# Editing a helical minibinder against a KIX domain-containing protein

Target, a KIX domain-containing protein from Pectinophora gossypiella: MSGHIQSTELKHWHETVPNELRQHLVHTIVQSIIPGTQKATLIEPRLQNVVNFARSIEEDYYAASSSRSEYYRCIADKVYQFVKEMENIREGCRNQDIYEDITDRLARL

Starting design, a 71-residue minibinder: MKISKALIEFYKEFVEEAKERLKNGEITEGDKYLIKFMVKQLRDDRDDEDFKDEVEELIEKFAEILREAEN

The predicted pose of the binder on its target:
């Protein structure tokens, strides 16, 4: 009975989540805020706040979740919230195109 | 991007969980967005010769889930 013991591994589910998936989920959160974001956005100074914000969200869920399933559900729910909030922002404030304000607003959700 | 065995096993498990939620009417809009991003990632990596067959199978399974969830 080794390698699959769930009862003793509060953090062992981390071993089943490859770093590649974590990076993918951070980028998914970024894209939920800025649709169509591509490779060049990682070096854009105006988007560093969004990238760092998305990373901190993923890190919080990774640390706080009790299971891999809880981790995904939390991220999926947050992605949905951000997609919908960004749709509302763009429809309500069509002349507003600033990303630094966005992370403060999204953090209050 | 590199695909690992751990990532493939994760996707297989996620597909089975998503299929069950779909049958129970429990697929959320967040689930659909997450699946769409996973499919995009898998398509970008589909030429990985170590896992090519598994990647193609996963893409098809995720696409089927999305088709049923959106109808």

The site was mostly helical. On the target, it included nonpolar P18, L21, L25, I75, A76, V79 and V83, aromatic Y72 and Y80, and positively charged R68 and R73. The starting binder's first helix lay against target P18, L21, R68 and Y72, while its second reached target H24, T28, Q31 and the stretch from A76 to V83.

All structures and changes in binding described here were predicted, and none was measured. Every edit was to the binder, and each trial was compared with the parent, the best design up to that point.

## Trial 1: L34M

L34M was computed to be favorable. In the binder's second helix, L34 had rested on target T28 and A76. Methionine kept both and also reached Y72 and V79, so its longer, flexible side chain probably fitted this largely nonpolar hollow better. Elsewhere, binder M1 met target H24, and binder D31 formed a hydrogen bond to target Y72. This design became the parent.

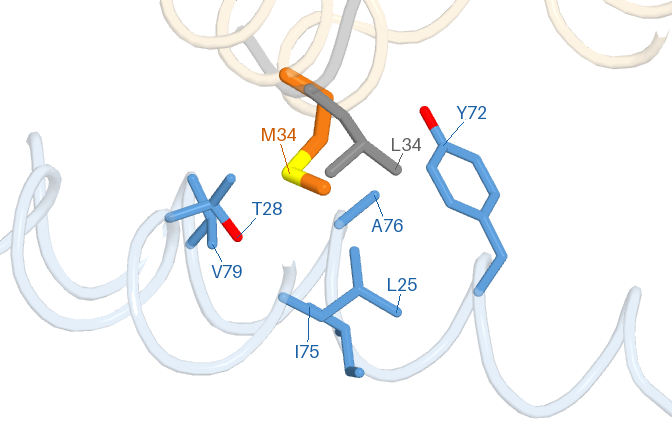
L34M, with the old side chain in gray, the new one in orange, and target residues including T28, Y72, A76 and V79 in blue. The close-ups each come from a single predicted structure, whose polar contacts are dashed; the description keeps to bonds found in a majority of the models.

## Trial 2: F10Y/D31E

The pair F10Y/D31E was computed to be favorable. F10, in the first helix, had touched target L21, and tyrosine extended this to L25 and Y72. In the second helix, binder E31 gave up the aspartate's hydrogen bond to target Y72 and lay against R73. The binder also shifted, bringing its F14 onto target A76 and drawing its M34 off Y72. Broader aromatic packing may have helped, but neither edit was tested alone. Both were carried forward.

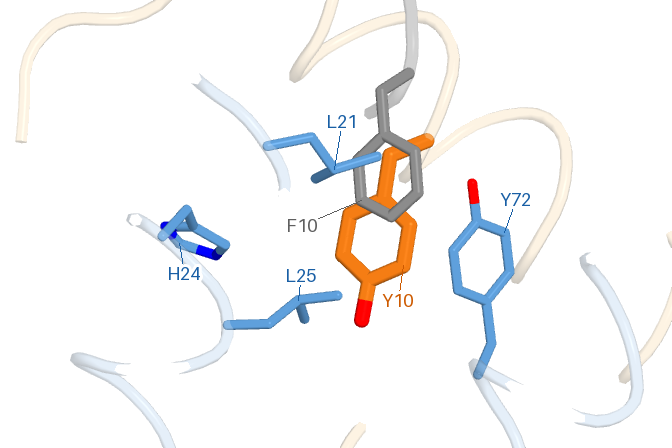
F10Y with target L21, H24, L25 and Y72.

## Trial 3: E13K/M34V/Q41N

E13K/M34V/Q41N was computed to be strongly unfavorable. Binder E13 had formed a salt bridge with target R68 and leaned on Y72, whereas lysine found no lasting partner. The shorter V34 exchanged target T28 for Y72, and binder N41 gained a hydrogen bond to target H27. As the binder moved, its Y10 left target L25 and Y72. Reversing the charge beside an arginine was a plausible cause, though the lost packing could also have mattered. The parent was kept.

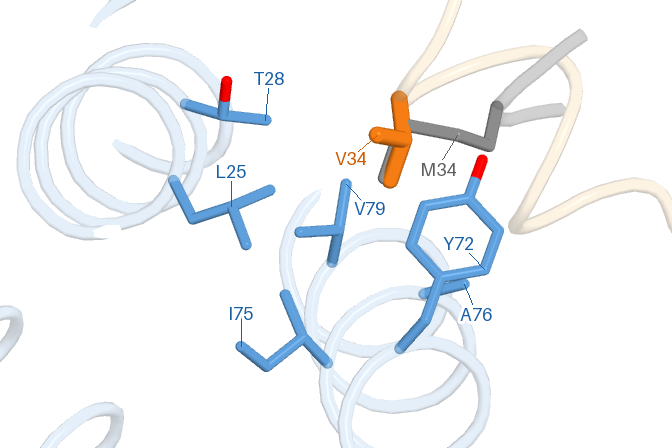
M34V with target residues including T28, Y72, A76 and V79.

## Trial 4: E13L/E17Q/Q41L

For E13L/E17Q/Q41L, the computed change was unfavorable by a wide margin. In the parent, binder E13 had paired with target R68, E17 had touched target S69, and Q41 had only grazed target H24 and Q31. The variant could not be placed reliably on the target, so its contacts were unknown. Removing both acids near R68 may have cost an electrostatic anchor. The edits were dropped.

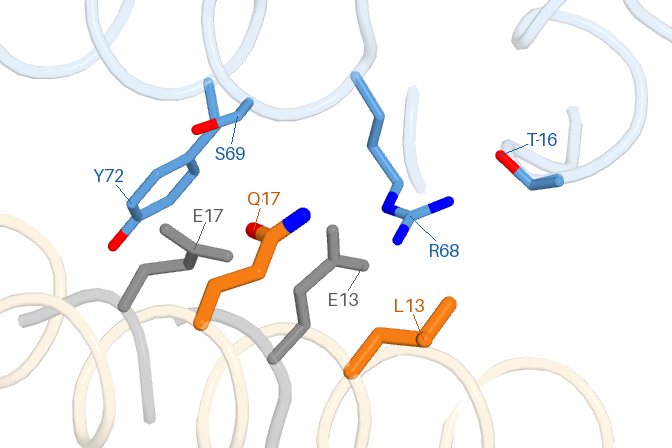
E13L and E17Q with target T16, R68, S69 and Y72.

## Trial 5: L7F/R21D/E29K

L7F/R21D/E29K was computed to be highly unfavorable. Binder F7 added target E20 and L21 to the leucine's contact with H24. Binder D21 replaced a like-charge encounter with target R73 by a salt bridge, and binder E31 bridged to R73 too. K29 stayed against target Y80. These seemingly useful contacts did not explain the result, and the parent stood.

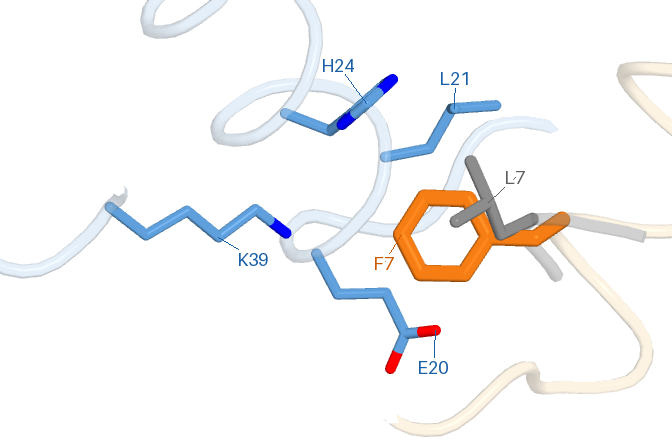
L7F with target E20, L21, H24 and K39.

## Trial 6: Y33V/M34L

Y33V/M34L was computed to carry a large, unfavorable change. Binder Y33 had covered target V79, Y80 and V83, which the small valine only skimmed. L34 touched target Y72 but lost V79. The binder shifted, and its Y10 came away from target L25. Both edits probably thinned the second helix's cover of the nonpolar surface, and the return to leucine undid the substitution favored in trial 1. Neither was kept.

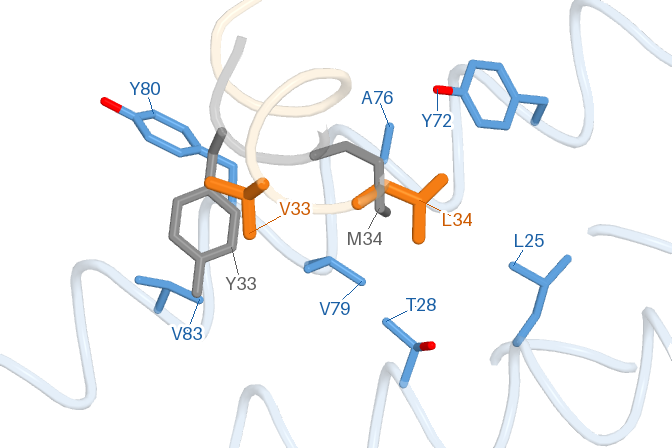
Y33V and M34L with target residues including T28, A76, V79, Y80 and V83.

## Trial 7: Y10F/E13W/E29Q

Together, Y10F/E13W/E29Q were computed to be very unfavorable. Binder F10 retained target L21 but lost L25 and Y72. W13 lay against target R68 and S69 with no salt bridge, while Q29 preserved the contact with target Y80. A bulky ring at position 13 apparently did not make up for the lost charge pairing and the narrower reach at position 10. The parent remained.

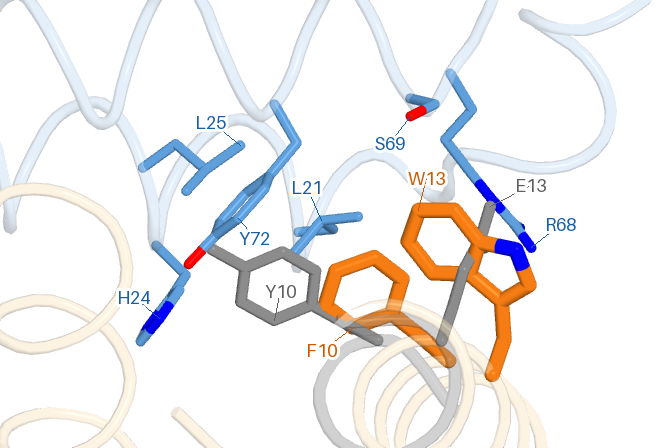
Y10F and E13W with target residues including L21, L25, R68 and Y72.

## Trial 8: A6Q/E13K/Y33L

The combination A6Q/E13K/Y33L was computed to be markedly unfavorable. Binder Q6 sat more fully against target P18 than alanine had. However, K13 put a positive charge near target R68 in place of the salt bridge, and L33 lost target V79. The binder moved, pulling its Y10 off target L25 and Y72 and breaking the hydrogen bond from its S4 to target E20. Repulsion and a smaller side chain at position 33 were both possible causes. The edits were discarded.

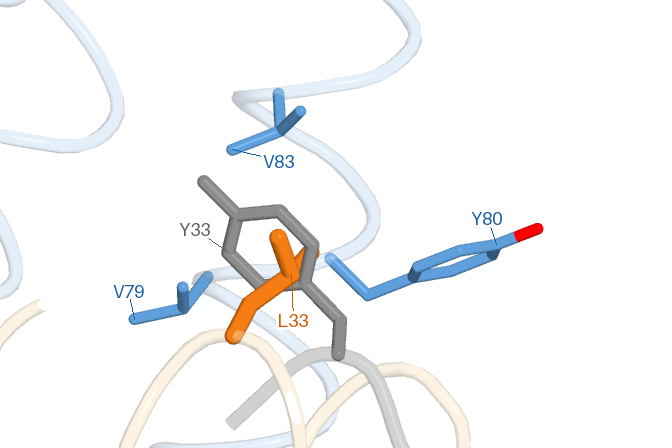
Y33L with target V79, Y80 and V83.

## Trial 9: E13Q/E29M

E13Q/E29M was computed to be roughly neutral. Binder Q13 replaced the salt bridge with hydrogen bonds to target R68 and Y72, and M29 touched target Y80 as glutamate had. This suggested that position 13 could do without a negative charge if it still offered the arginine a polar partner. The parent was unchanged.

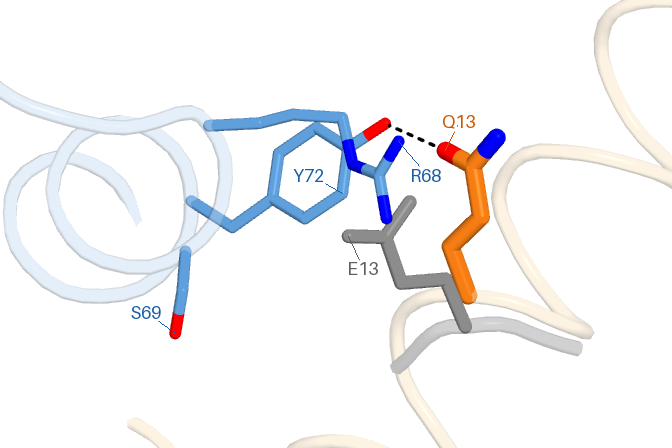
E13Q with target R68, S69 and Y72.

## Trial 10: A6V/E13D/R21Y

A6V/E13D/R21Y was computed to be favorable. Where binder A6 had only brushed target P18 and E20, valine settled against both and L21. D13 kept the salt bridge to target R68 but left Y72, while binder E17 gained its own bridge to R68 and a contact with Y72. Binder Y21 lay against target R73 without the old arginine's like charge. Fuller packing, added charge pairing and less repulsion could each have contributed. All three edits entered the new parent.

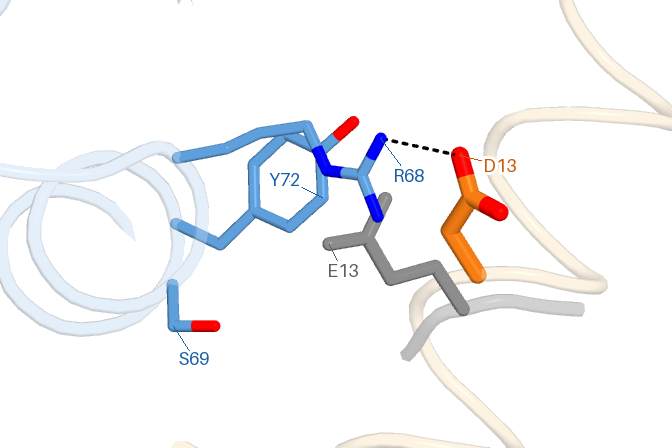
E13D with target R68, S69 and Y72.

## Trial 11: S4T/E17L/F37I

With S4T/E17L/F37I, computed binding was about the same. Binder T4 preserved the hydrogen bond to target E20. L17 still touched target S69 and Y72 but lost the glutamate's salt bridge to R68 and hydrogen bond to S69. I37 left target T28 and Q31 and only grazed V79. The lost contacts seemed dispensable, or were offset by gains such as a hydrogen bond from binder D13 to target Y72. The parent was retained.

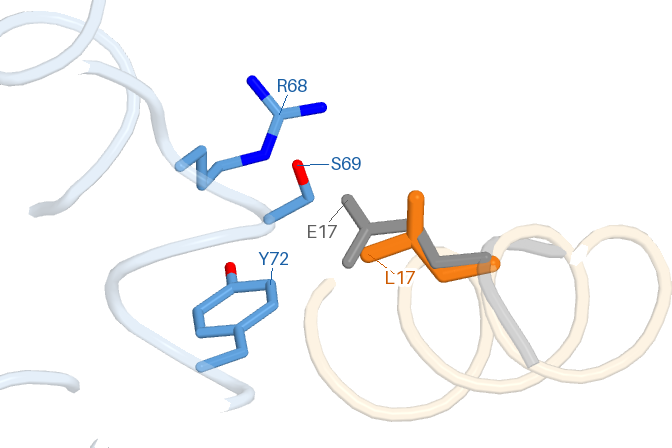
E17L with target R68, S69 and Y72.

## Trial 12: F14W/Y21L/E29K

F14W/Y21L/E29K was computed to make little difference. The larger binder W14 kept target Y72 and added A76, while binder L21 largely withdrew from target R73. K29 remained on target Y80, and binder E17 lost its bridge to target R68. Gains and losses may have cancelled. Since E29K was tolerated here, it seemed a less likely cause of the drop in trial 5. Nothing was carried forward.

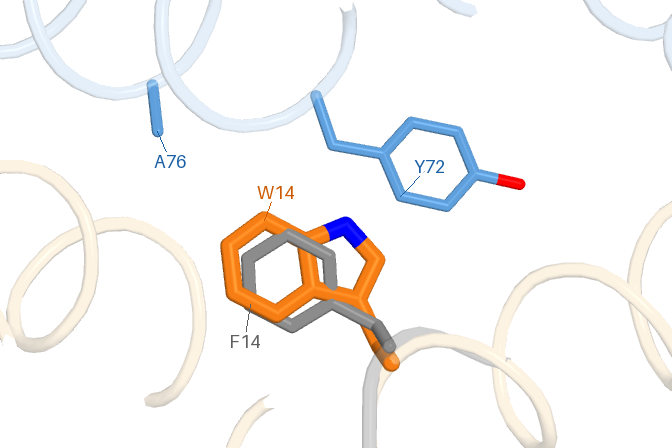
F14W with target Y72 and A76.

## Trial 13: F37Y/D44E

The computed effect of F37Y/D44E was essentially neutral. Binder Y37 stayed against target T28 and made a hydrogen bond to Q31, which phenylalanine had simply touched. Neither acid at binder position 44 had a persistent partner on the target. The parent stayed in place.

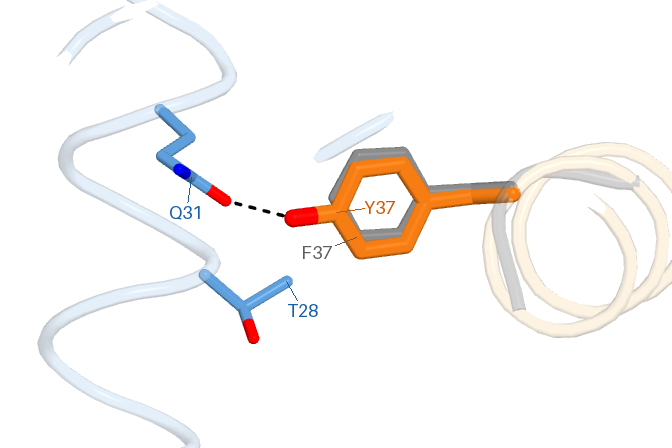
F37Y with target T28 and Q31.

## Trial 14: K32R

K32R was computed to leave binding much as it was. Neither lysine nor arginine at this second-helix position held on to the target. Binder F37 lost target T28 and Q31, and binder E17 lost its hydrogen bond to target S69, again suggesting that these contacts contributed little. The edit was not adopted.

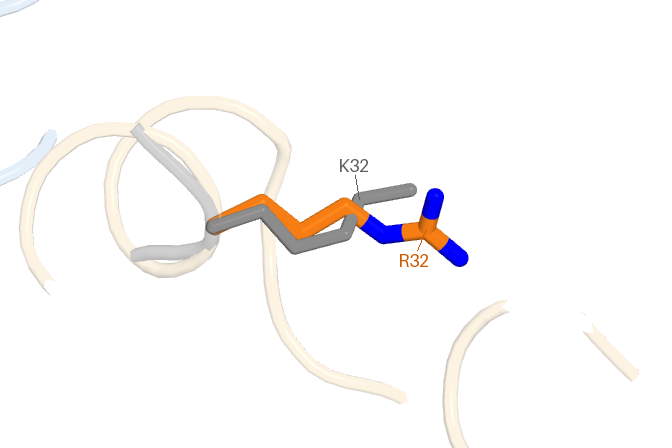
K32R, with no target residue near enough to be drawn.

## Trial 15: F37Y

On its own, F37Y was computed to be about neutral. As in trial 13, the binder's tyrosine touched target T28 and hydrogen-bonded to Q31. Such a bond may gain little because both groups must give up bonds to water to form it. The parent kept F37.

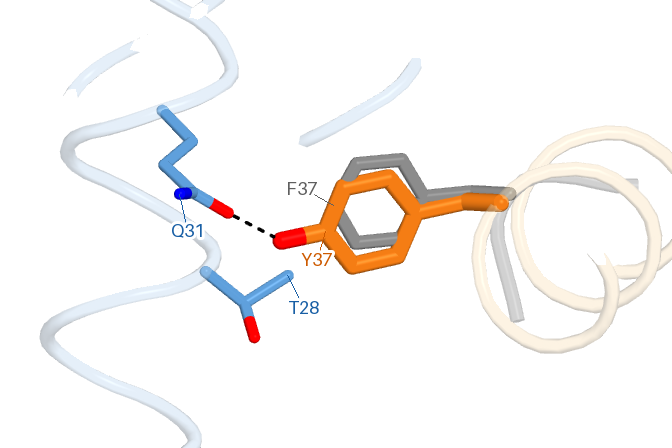
F37Y with target T28 and Q31.

## Trial 16: S4D/F14A

S4D/F14A was computed to be strongly unfavorable. In the loop before the first helix, binder S4 had hydrogen-bonded to target E20. Aspartate, which shares the glutamate's negative charge, made no lasting contact. A14 lost the phenylalanine's contact with target Y72. Binder V6 also left target P18, and binder M34 left target I75. Charge repulsion and the missing ring were both plausible causes, and both edits were dropped.

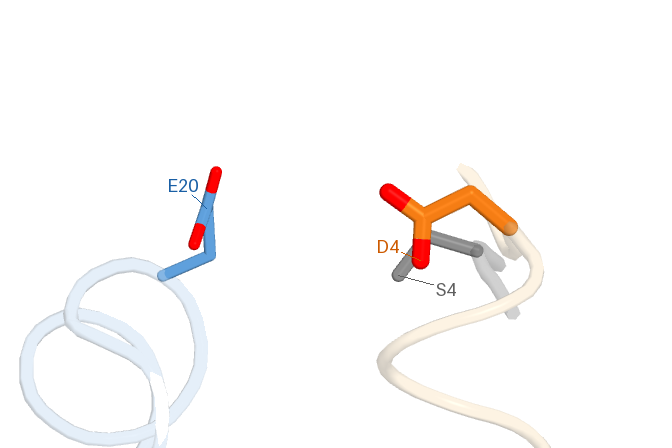
S4D with target E20.

## Trial 17: D13E/Y21F/M34H

For D13E/Y21F/M34H, the change was computed to be large and unfavorable. Binder E13 still bridged to target R68, although binder E17 no longer did, and F21 stayed against target R73. Of the methionine's partners, target T28, I75, A76 and V79, H34 kept only A76. A rigid, polar ring in this hollow was the likeliest cause, though it was not isolated. The parent was kept.

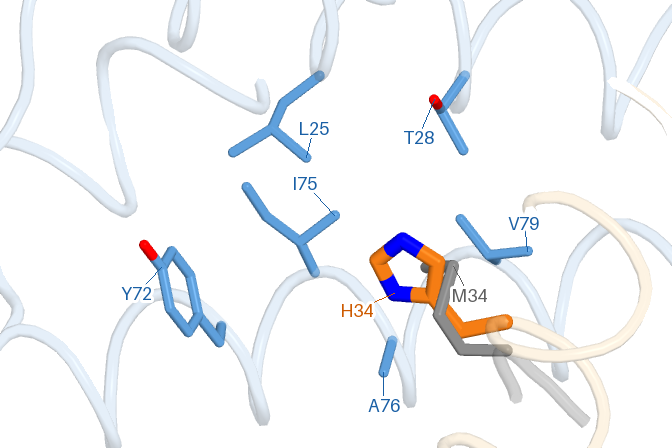
M34H with target residues including T28, I75, A76 and V79.

## The final design

The best design came from trial 10 and carried A6V/F10Y/E13D/R21Y/D31E/L34M. Its computed binding was far more favorable than that of the starting design, and its interface was predicted with confidence.

Final sequence: MKISKVLIEYYKDFVEEAKEYLKNGEITEGEKYMIKFMVKQLRDDRDDEDFKDEVEELIEKFAEILREAEN

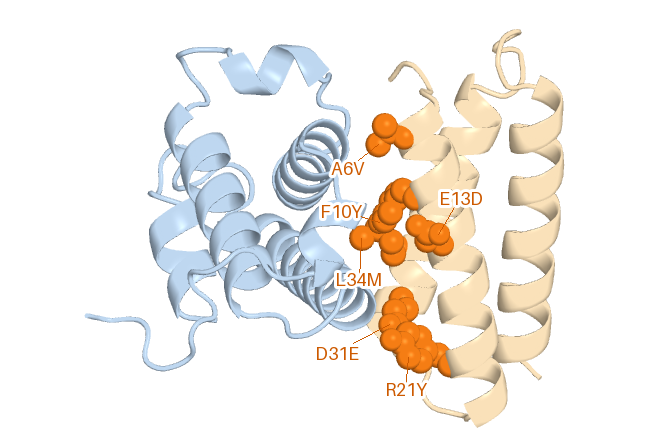
The whole final complex, with the target in pale blue, the binder in pale orange and the side chains that differ from the start as orange spheres.

## What this target wants from a binder

The predictions favored broad hydrophobic packing from both helices. Methionine at binder position 34, against target T28, I75, A76 and V79, had the clearest support because it improved the design as a single edit. The other preferences were inferred from combined edits. They were tyrosine at binder position 10 over target L21, L25 and Y72, an aromatic ring at 14 against target Y72, tyrosine at 33 across target V79, Y80 and V83, and valine at 6 beside target P18.

Around the packing, the predictions favored an acid at binder position 13 for target R68, with glutamine tolerated. The best design met target R73 with binder Y21 and E31, and target E20 with a hydroxyl at position 4, where threonine also served. Binder positions 29, 32, 37 and 44 accepted substitutions with little computed effect.

The choices to avoid, all seen in combinations with much weaker predicted binding, were lysine or a large hydrophobic residue at binder position 13, aspartate at 4, alanine at 14, smaller aliphatic residues at 33, and leucine, valine or histidine at 34. An added salt bridge or hydrogen bond did not by itself guarantee a better prediction.